Antibody mutations against a Spirosoma DUF2442 protein

A phenylalanine on a strand of the Spirosoma DUF2442 domain-containing protein marks the site where this antibody Fv is modeled to sit. All structures and binding outcomes here are computed, and none has been checked by experiment.

Target sequence: MSPEPVSISELPVLANVWIDDSRVHFDLEDGRSVAWPLSWSVILTNATPEQRQRFSFSAYHVFWDELDEIIGIKNVLYPPTRLTSKQERLAT

Starting antibody: VH: QVQLVQSGAEVKKPGASVKVSCKASGYTFTTSEINWMRQAPGQGLEWMGWIYPRTGNTTYADKFQGRVTFTLDTSISTAYMELSRLRSDDTAVYYCARTLQDYLVPGGGLDIWGQGTLVTVSS VL: DVVMTQSPLSLPVTLGQPASISCRSSQSLLYDDDDSLLHWYLQKPGQSPQLLIYLASNRFSGVPDRFSGSGSGTDFTLKISRVEAEDVGVYYCMQSRKSPHTFGQGTKLEIK

Predicted structure:
Amino acid sequence: MSPEPVSISELPVLANVWIDDSRVHFDLEDGRSVAWPLSWSVILTNATPEQRQRFSFSAYHVFWDELDEIIGIKNVLYPPTRLTSKQERLAT
Amino acid sequence: QVQLVQSGAEVKKPGASVKVSCKASGYTFTTSEINWMRQAPGQGLEWMGWIYPRTGNTTYADKFQGRVTFTLDTSISTAYMELSRLRSDDTAVYYCARTLQDYLVPGGGLDIWGQGTLVTVSS
Amino acid sequence: DVVMTQSPLSLPVTLGQPASISCRSSQSLLYDDDDSLLHWYLQKPGQSPQLLIYLASNRFSGVPDRFSGSGSGTDFTLKISRVEAEDVGVYYCMQSRKSPHTFGQGTKLEIK
């Protein structure tokens, strides 16, 4: 019996993503919507509005390939100390 | 049993289009991206892009942008890749493969591959 | 595009001996401090590629423990501790960190 990680199946998948002037909005398959401030990503904050709108997404992640930024739904729903540390590291 | 089964070999003339199907079974089709790759005879693998079946969201490698289209028929758990304006250097085996899902880390490996579809483009 | 460079491109190996394949990327493949988006595949003669190692070091289900992956960032290695006849084929590394995803040129392993 292999020790599987608890769970990918416990997170809701992305149904839609959209961005306004101040936030990234995540619409989830379970019916929730969560807004995530752009200011939490130095990369997105420094991007042009047109660059921010050029994204794709998979079941659990949003990708801005041009900007080299990726935001995962796990970190949106359960923000870790790592998110804060990433913002600090990017500022160097 | 999880598998991806592709449509059969095709012979095309330059300028034509080809549409390859990739039918999924044994898992929930909408949960994993379908990637498309090709491999010219005796050559390495080349990623063409992917489609997320839940939403139809696509990413195409720049080299194929404007010539390739990924589509879906979710009622039969099938992905399609259409390549237009074929040239002789499009002769290759075309593969579909699904992304191994990991909610913490994007873009895990490609864990299930179709059997490949040979497309031959000759005048 | 991220260029993936494999070495060697041809790898004749005596049965039962170890083998090692290098893969280098032109850009870092780190997603976070711990995970590099680098994967290894084997394409046996006449077959589709099959996943061996994902995220640099994780052995995919059913892959024998004689296969191991290591490395981080830009430099990666696949090792086979004791080559068997069924290991013949072409080995590819692949990065999924940046679009387009790209493969190395392949390393052809054969028994000499």

Numbering is sequential along each chain. Each step is made from the reference, the best design so far, and compared with it.

Consider heavy-chain Y103D in CDR-H3. Does it raise, lower, or preserve binding? It roughly preserves predicted binding, and the start remains the reference. Aspartate still meets target I8 and L11 but gives up tyrosine's packing with Y60 and backbone hydrogen bond to H61. A new hydrogen bond from heavy-chain T59 to target D65 may compensate.

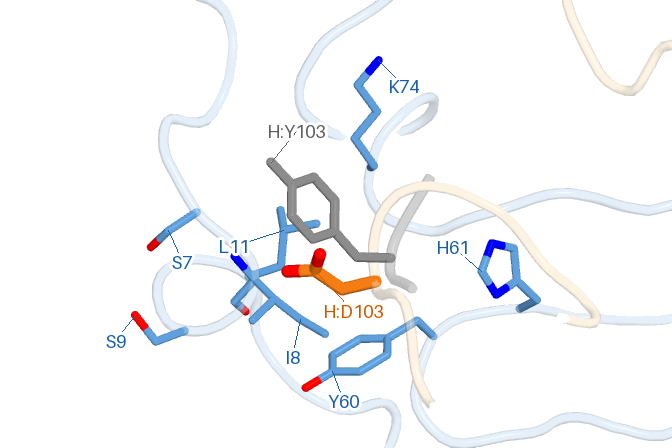
Heavy-chain Y103D, with the old side chain gray, the new one orange, and target residues including I8, L11 and Y60 blue. These views use one predicted model apiece and draw its polar contacts as dashes; the text follows the consensus of the predictions, so the two can differ.

How do heavy-chain Q101F and light-chain S99Y alter recognition of the target? Predicted recognition worsens. The CDR-H3 glutamine grazes target A59 and Y60, and the CDR-L3 serine rests against target D65. The variant cannot be placed reliably, so crowding by either new ring is only a possibility.

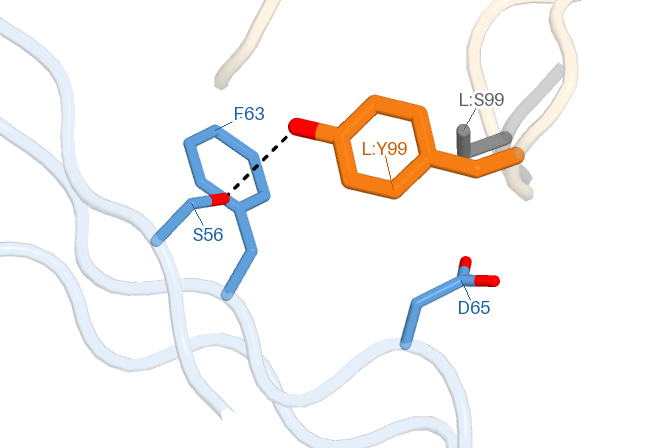
Light-chain S99Y with target S56, F63 and D65.

Does light-chain Y31N make a better binder? No, a worse one is predicted. This CDR-L1 tyrosine covers target I70, a hydrophobic side chain that small, polar asparagine probably suits less well. The variant's contacts are uncertain.

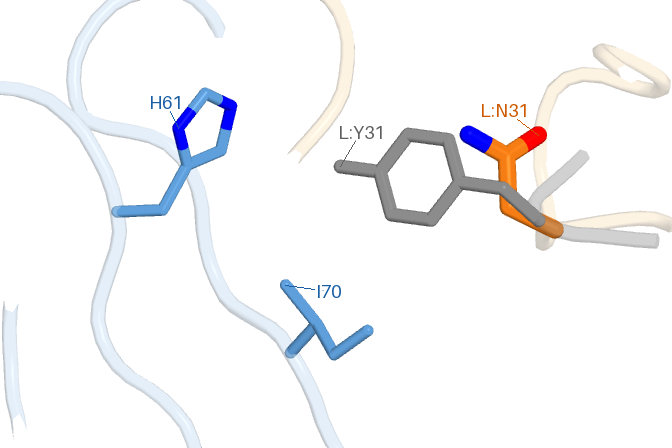
Light-chain Y31N with target H61 and I70.

Is heavy-chain W50Y with light-chain R97E affinity-enhancing, affinity-reducing, or neutral? It is computed to be affinity-reducing. The CDR-H2 tryptophan lies against target F63, and the CDR-L3 arginine forms a salt bridge with target D68. No dependable complex emerges for the variant; the smaller ring, repulsion between acids, or both could be responsible.

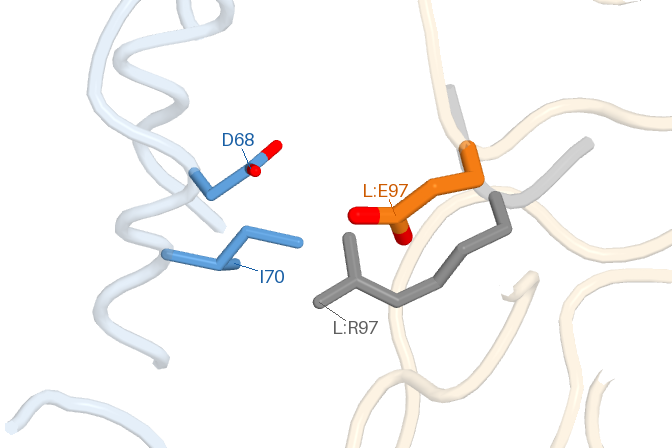
Light-chain R97E with target D68 and I70.

Consider light-chain S99R. Does binding rise, fall, or hold? It is predicted to rise, and this variant becomes the reference. Where serine only touches target D65, arginine forms a salt bridge with it, lies against F63 and hydrogen-bonds to S56. Length and positive charge both seem useful. Heavy-chain E33 and Y52 also gain hydrogen bonds to the target backbone.

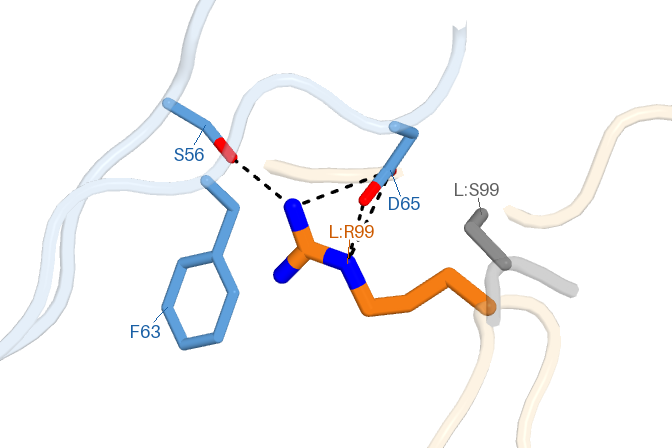
Light-chain S99R with target S56, F63 and D65.

How does heavy-chain Y52N in CDR-H2 alter recognition? Modeled recognition is about unchanged, so the reference stays. Tyrosine hydrogen-bonds to the backbone of target L14 and spans F57, S58 and A59, whereas asparagine only skims F57 and S58. The contacts do not explain why this costs so little.

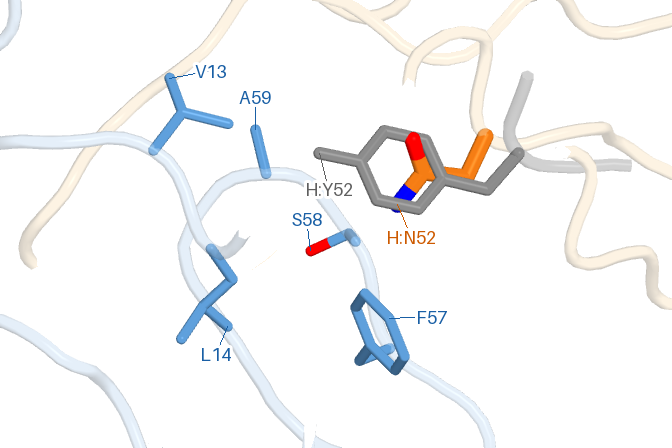
Heavy-chain Y52N with target L14, F57, S58 and A59.

Do heavy-chain Y103L and light-chain R99V improve the binder? No, it is predicted to be worse, and its placement becomes uncertain. Leucine replaces the ring lying on target I8, L11 and Y60, while valine cannot form arginine's salt bridge with target D65. Either mutation could account for the decline.

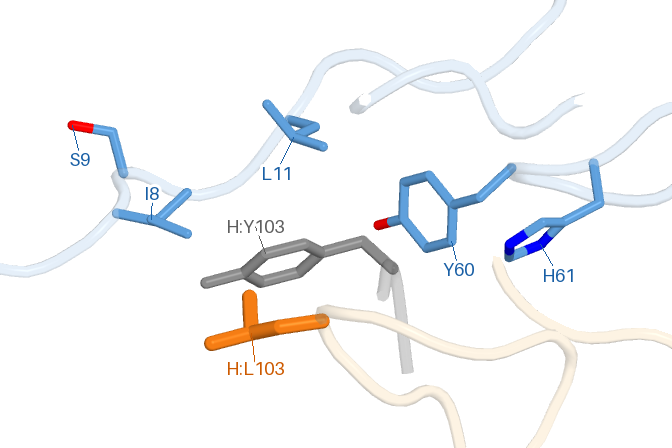
Heavy-chain Y103L, laid onto the earlier design's pose, with target I8, L11 and Y60.

Would you classify heavy-chain R54Y as affinity-enhancing, affinity-reducing, or neutral? It is predicted to be strongly enhancing and is carried forward. In CDR-H2, tyrosine keeps arginine's packing against target V13 and E29 and adds A15. The salt bridge to E29 disappears, as does a hydrogen bond from heavy-chain N57, which suggests that covering this small hydrophobic patch is worth more.

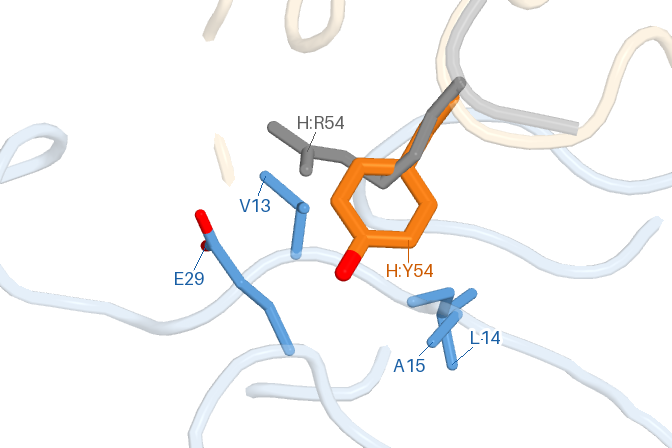
Heavy-chain R54Y with target V13, A15 and E29.

Consider heavy-chain T31R together with heavy-chain L104E. Do they raise, lower, or preserve binding? They raise predicted binding greatly, and both join the reference. In CDR-H1, arginine retains threonine's contact with target V13, adding a salt bridge to E29 and hydrogen bonds to Y60 and the L11 backbone. In CDR-H3, glutamate lies against target K74 as leucine does, but also pairs with its charge. Both matches plausibly help, though their shares cannot be separated.

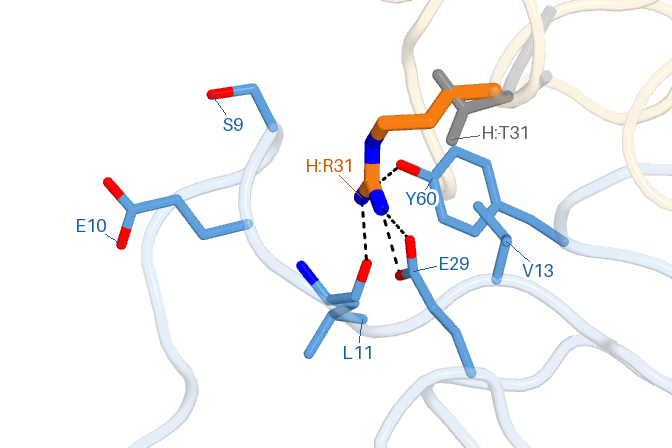
Heavy-chain T31R with target L11, V13, E29 and Y60.

How does light-chain R99L change recognition? It is predicted to worsen. Leucine keeps the packing and backbone hydrogen bond with target D65 but loses the salt bridge and the contact with target F63. Hydrophobic bulk apparently cannot replace arginine's reach and charge.

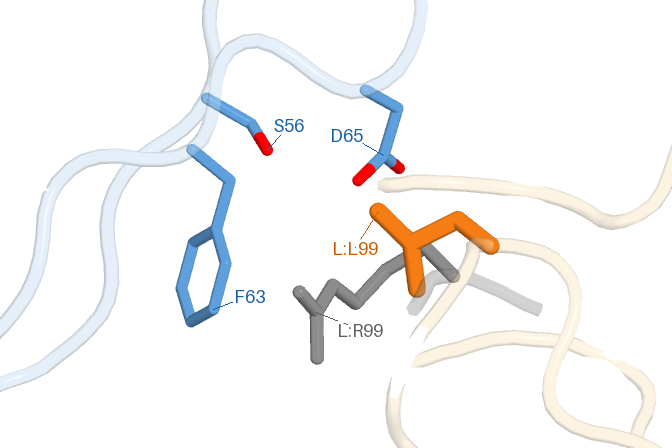
Light-chain R99L with target S56, F63 and D65.

Does heavy-chain D102N make this a better binder? No, the prediction is a worse one. Both side chains at this CDR-H3 position merely brush target Y60 and H61, leaving no direct explanation. Elsewhere, heavy-chain Y52 loses packing with target L14, and light-chain R97 trades packing against target D68 and I70 for a salt bridge to D68.

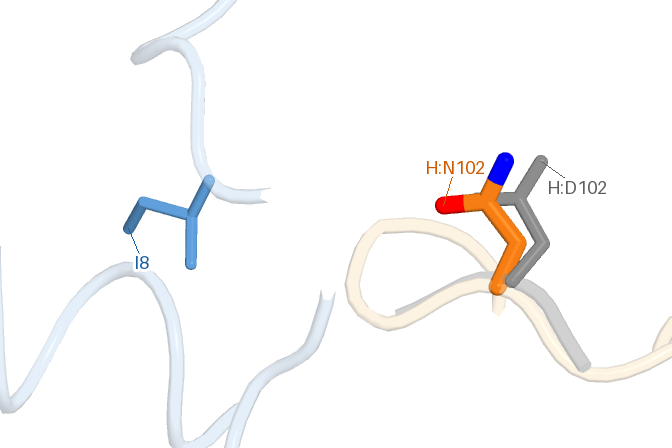
Heavy-chain D102N with target I8.

Is heavy-chain V105L enhancing, reducing, or neutral for affinity? It reduces predicted affinity. Either residue in this CDR-H3 position makes only glancing contact with target H61. The effect may be indirect, since light-chain R97 again exchanges its packing for a salt bridge and also loses its hydrogen bond to the backbone of target D68.

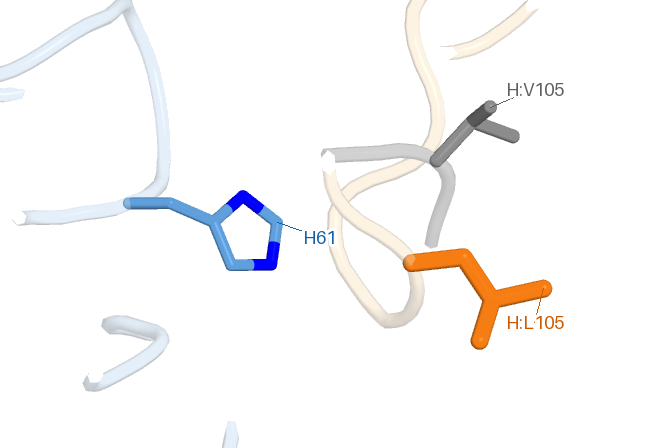
Heavy-chain V105L with target H61.

Consider heavy-chain Y54A with light-chain Y31W. Is binding raised, lowered, or preserved? Modeled binding is lowered. Alanine leaves target V13, A15 and E29 and scarcely reaches L14, while tryptophan maintains tyrosine's contact with target I70. The missing heavy-chain ring is a plausible cause, but neither mutation is tested alone.

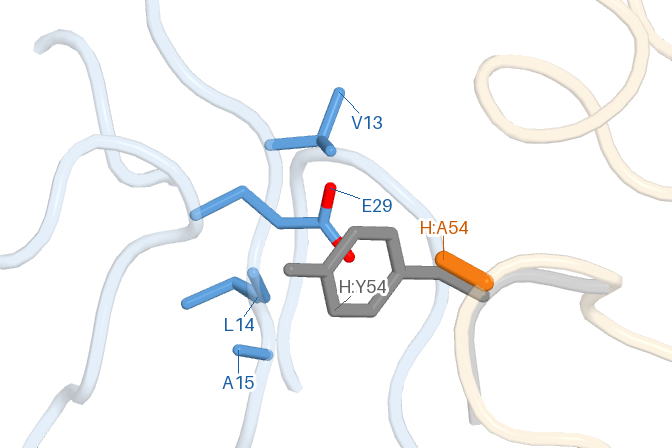
Heavy-chain Y54A with target V13, L14, A15 and E29.

How do heavy-chain Y54F and light-chain K98P affect recognition? Predicted recognition worsens sharply. Phenylalanine preserves the packing on target V13, A15 and E29. In CDR-L3, proline loses lysine's salt bridge to target D68 and most of its contact with D65, and may distort the loop. A cost from removing the tyrosine hydroxyl cannot be excluded.

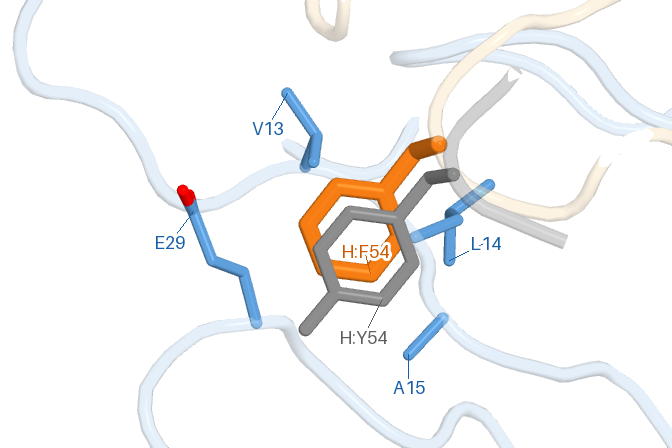
Heavy-chain Y54F with target V13, A15 and E29.

Does heavy-chain Y103Q give a better binder? No, a worse one is expected. Glutamine still contacts target I8, L11 and Y60 and adds hydrogen bonds to the backbone of I8 and S9. However, the position loses its packing with target K74 and its backbone bond to H61, and the new polar contacts apparently fall short of replacing tyrosine in this reference.

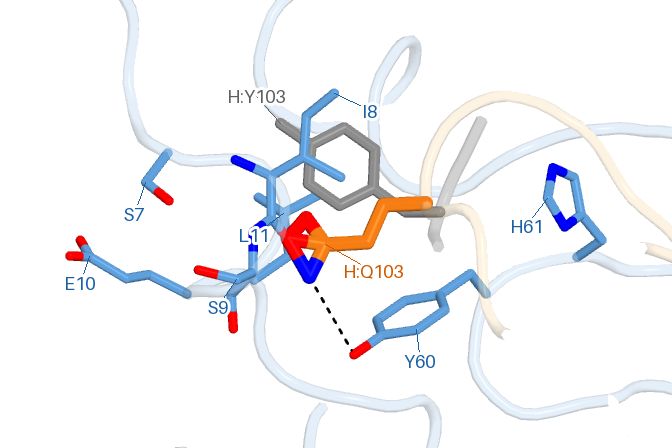
Heavy-chain Y103Q with target I8, S9, L11 and Y60.

Should light-chain D33L be classed as affinity-enhancing, affinity-reducing, or neutral? It is computed to be about neutral and is not kept. In the reference, this CDR-L1 aspartate hardly reaches target S85, and leucine only grazes target R89. Charge probably matters little at such a peripheral position.

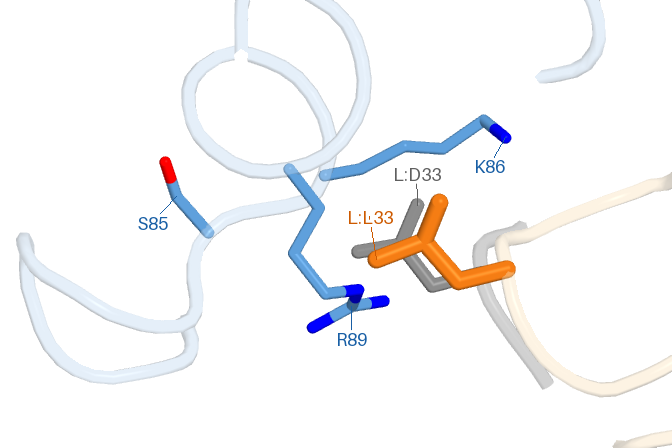
Light-chain D33L with target S85, K86 and R89.

Consider heavy-chain Y52F with heavy-chain E104H. Does binding rise, fall, or hold? It is predicted to fall. Phenylalanine still spans target F57, S58 and A59 but loses the hydrogen bond to L14, and histidine gives up the salt bridge with target K74. The earlier tolerance of heavy-chain Y52N points tentatively toward the lost charge pair, although that step uses a different reference.

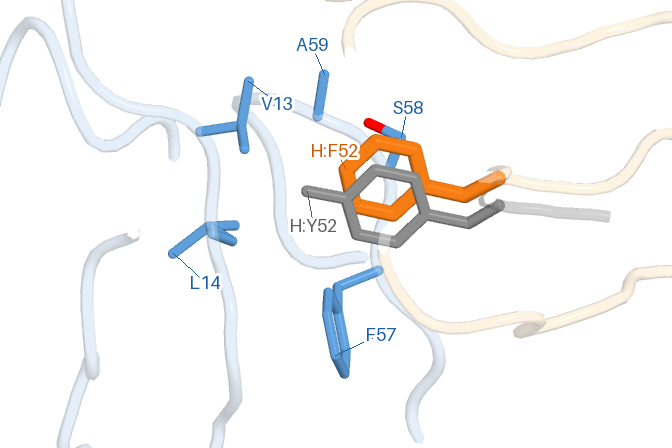
Heavy-chain Y52F with target L14, F57, S58 and A59.

How does heavy-chain Y103I alter recognition? Computed recognition worsens. Isoleucine keeps contact with target L11, Y60 and K74 and reaches V6, but loses I8 and the backbone hydrogen bond to H61. Hydrophobicity alone seems insufficient, though the tolerance of aspartate in the starting design argues against a strict need for a ring.

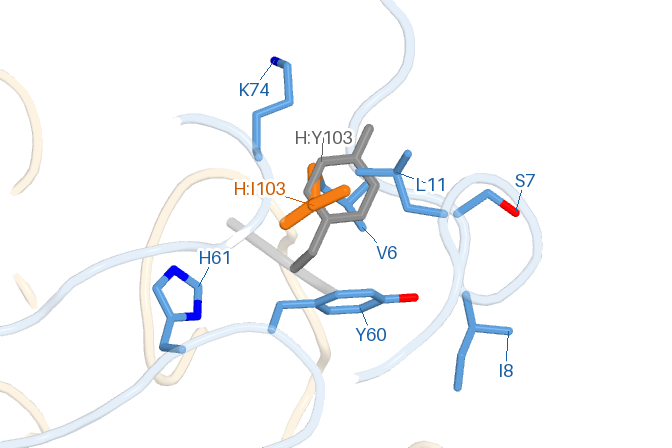
Heavy-chain Y103I with target V6, I8, L11, Y60, H61 and K74.

The best design overall combines light-chain S99R with heavy-chain R54Y, T31R and L104E. Its interface is confidently modeled, and it is predicted to bind far better than the start.

Final antibody: VH: QVQLVQSGAEVKKPGASVKVSCKASGYTFTRSEINWMRQAPGQGLEWMGWIYPYTGNTTYADKFQGRVTFTLDTSISTAYMELSRLRSDDTAVYYCARTLQDYEVPGGGLDIWGQGTLVTVSS VL: DVVMTQSPLSLPVTLGQPASISCRSSQSLLYDDDDSLLHWYLQKPGQSPQLLIYLASNRFSGVPDRFSGSGSGTDFTLKISRVEAEDVGVYYCMQSRKRPHTFGQGTKLEIK

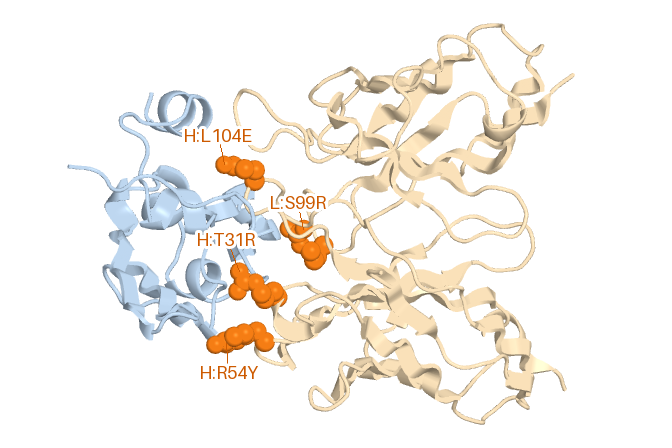
The final complex, with the target pale blue, the antibody pale orange, and side chains that differ from the start as orange spheres.

The predictions favor complementary charges around a set of hydrophobic contacts. The clearest single preferences are tyrosine at heavy-chain 54, over target V13 and A15, and arginine at light-chain 99, reaching target F63 and D65. Heavy-chain R31 and E104 are favored as a pair, opposite target E29 and K74.

The models also favor keeping light-chain Y31 on target I70, and heavy-chain Y103 among target I8, L11 and Y60. Support for the basic light-chain R97 and K98 near target D68, and for heavy-chain W50 on target F63, comes only from paired mutations. Heavy-chain P106 contacts target H61, F63 and I70 but is never varied, while heavy-chain 52 and light-chain 33 each tolerate a substitution.

The changes to avoid, by these predictions, are stripping positive charge from CDR-L3 or putting proline at light-chain 98, shrinking the rings at heavy-chain 54 or light-chain 31, and making even conservative swaps at heavy-chain D102 and V105, despite their slight contact with the target.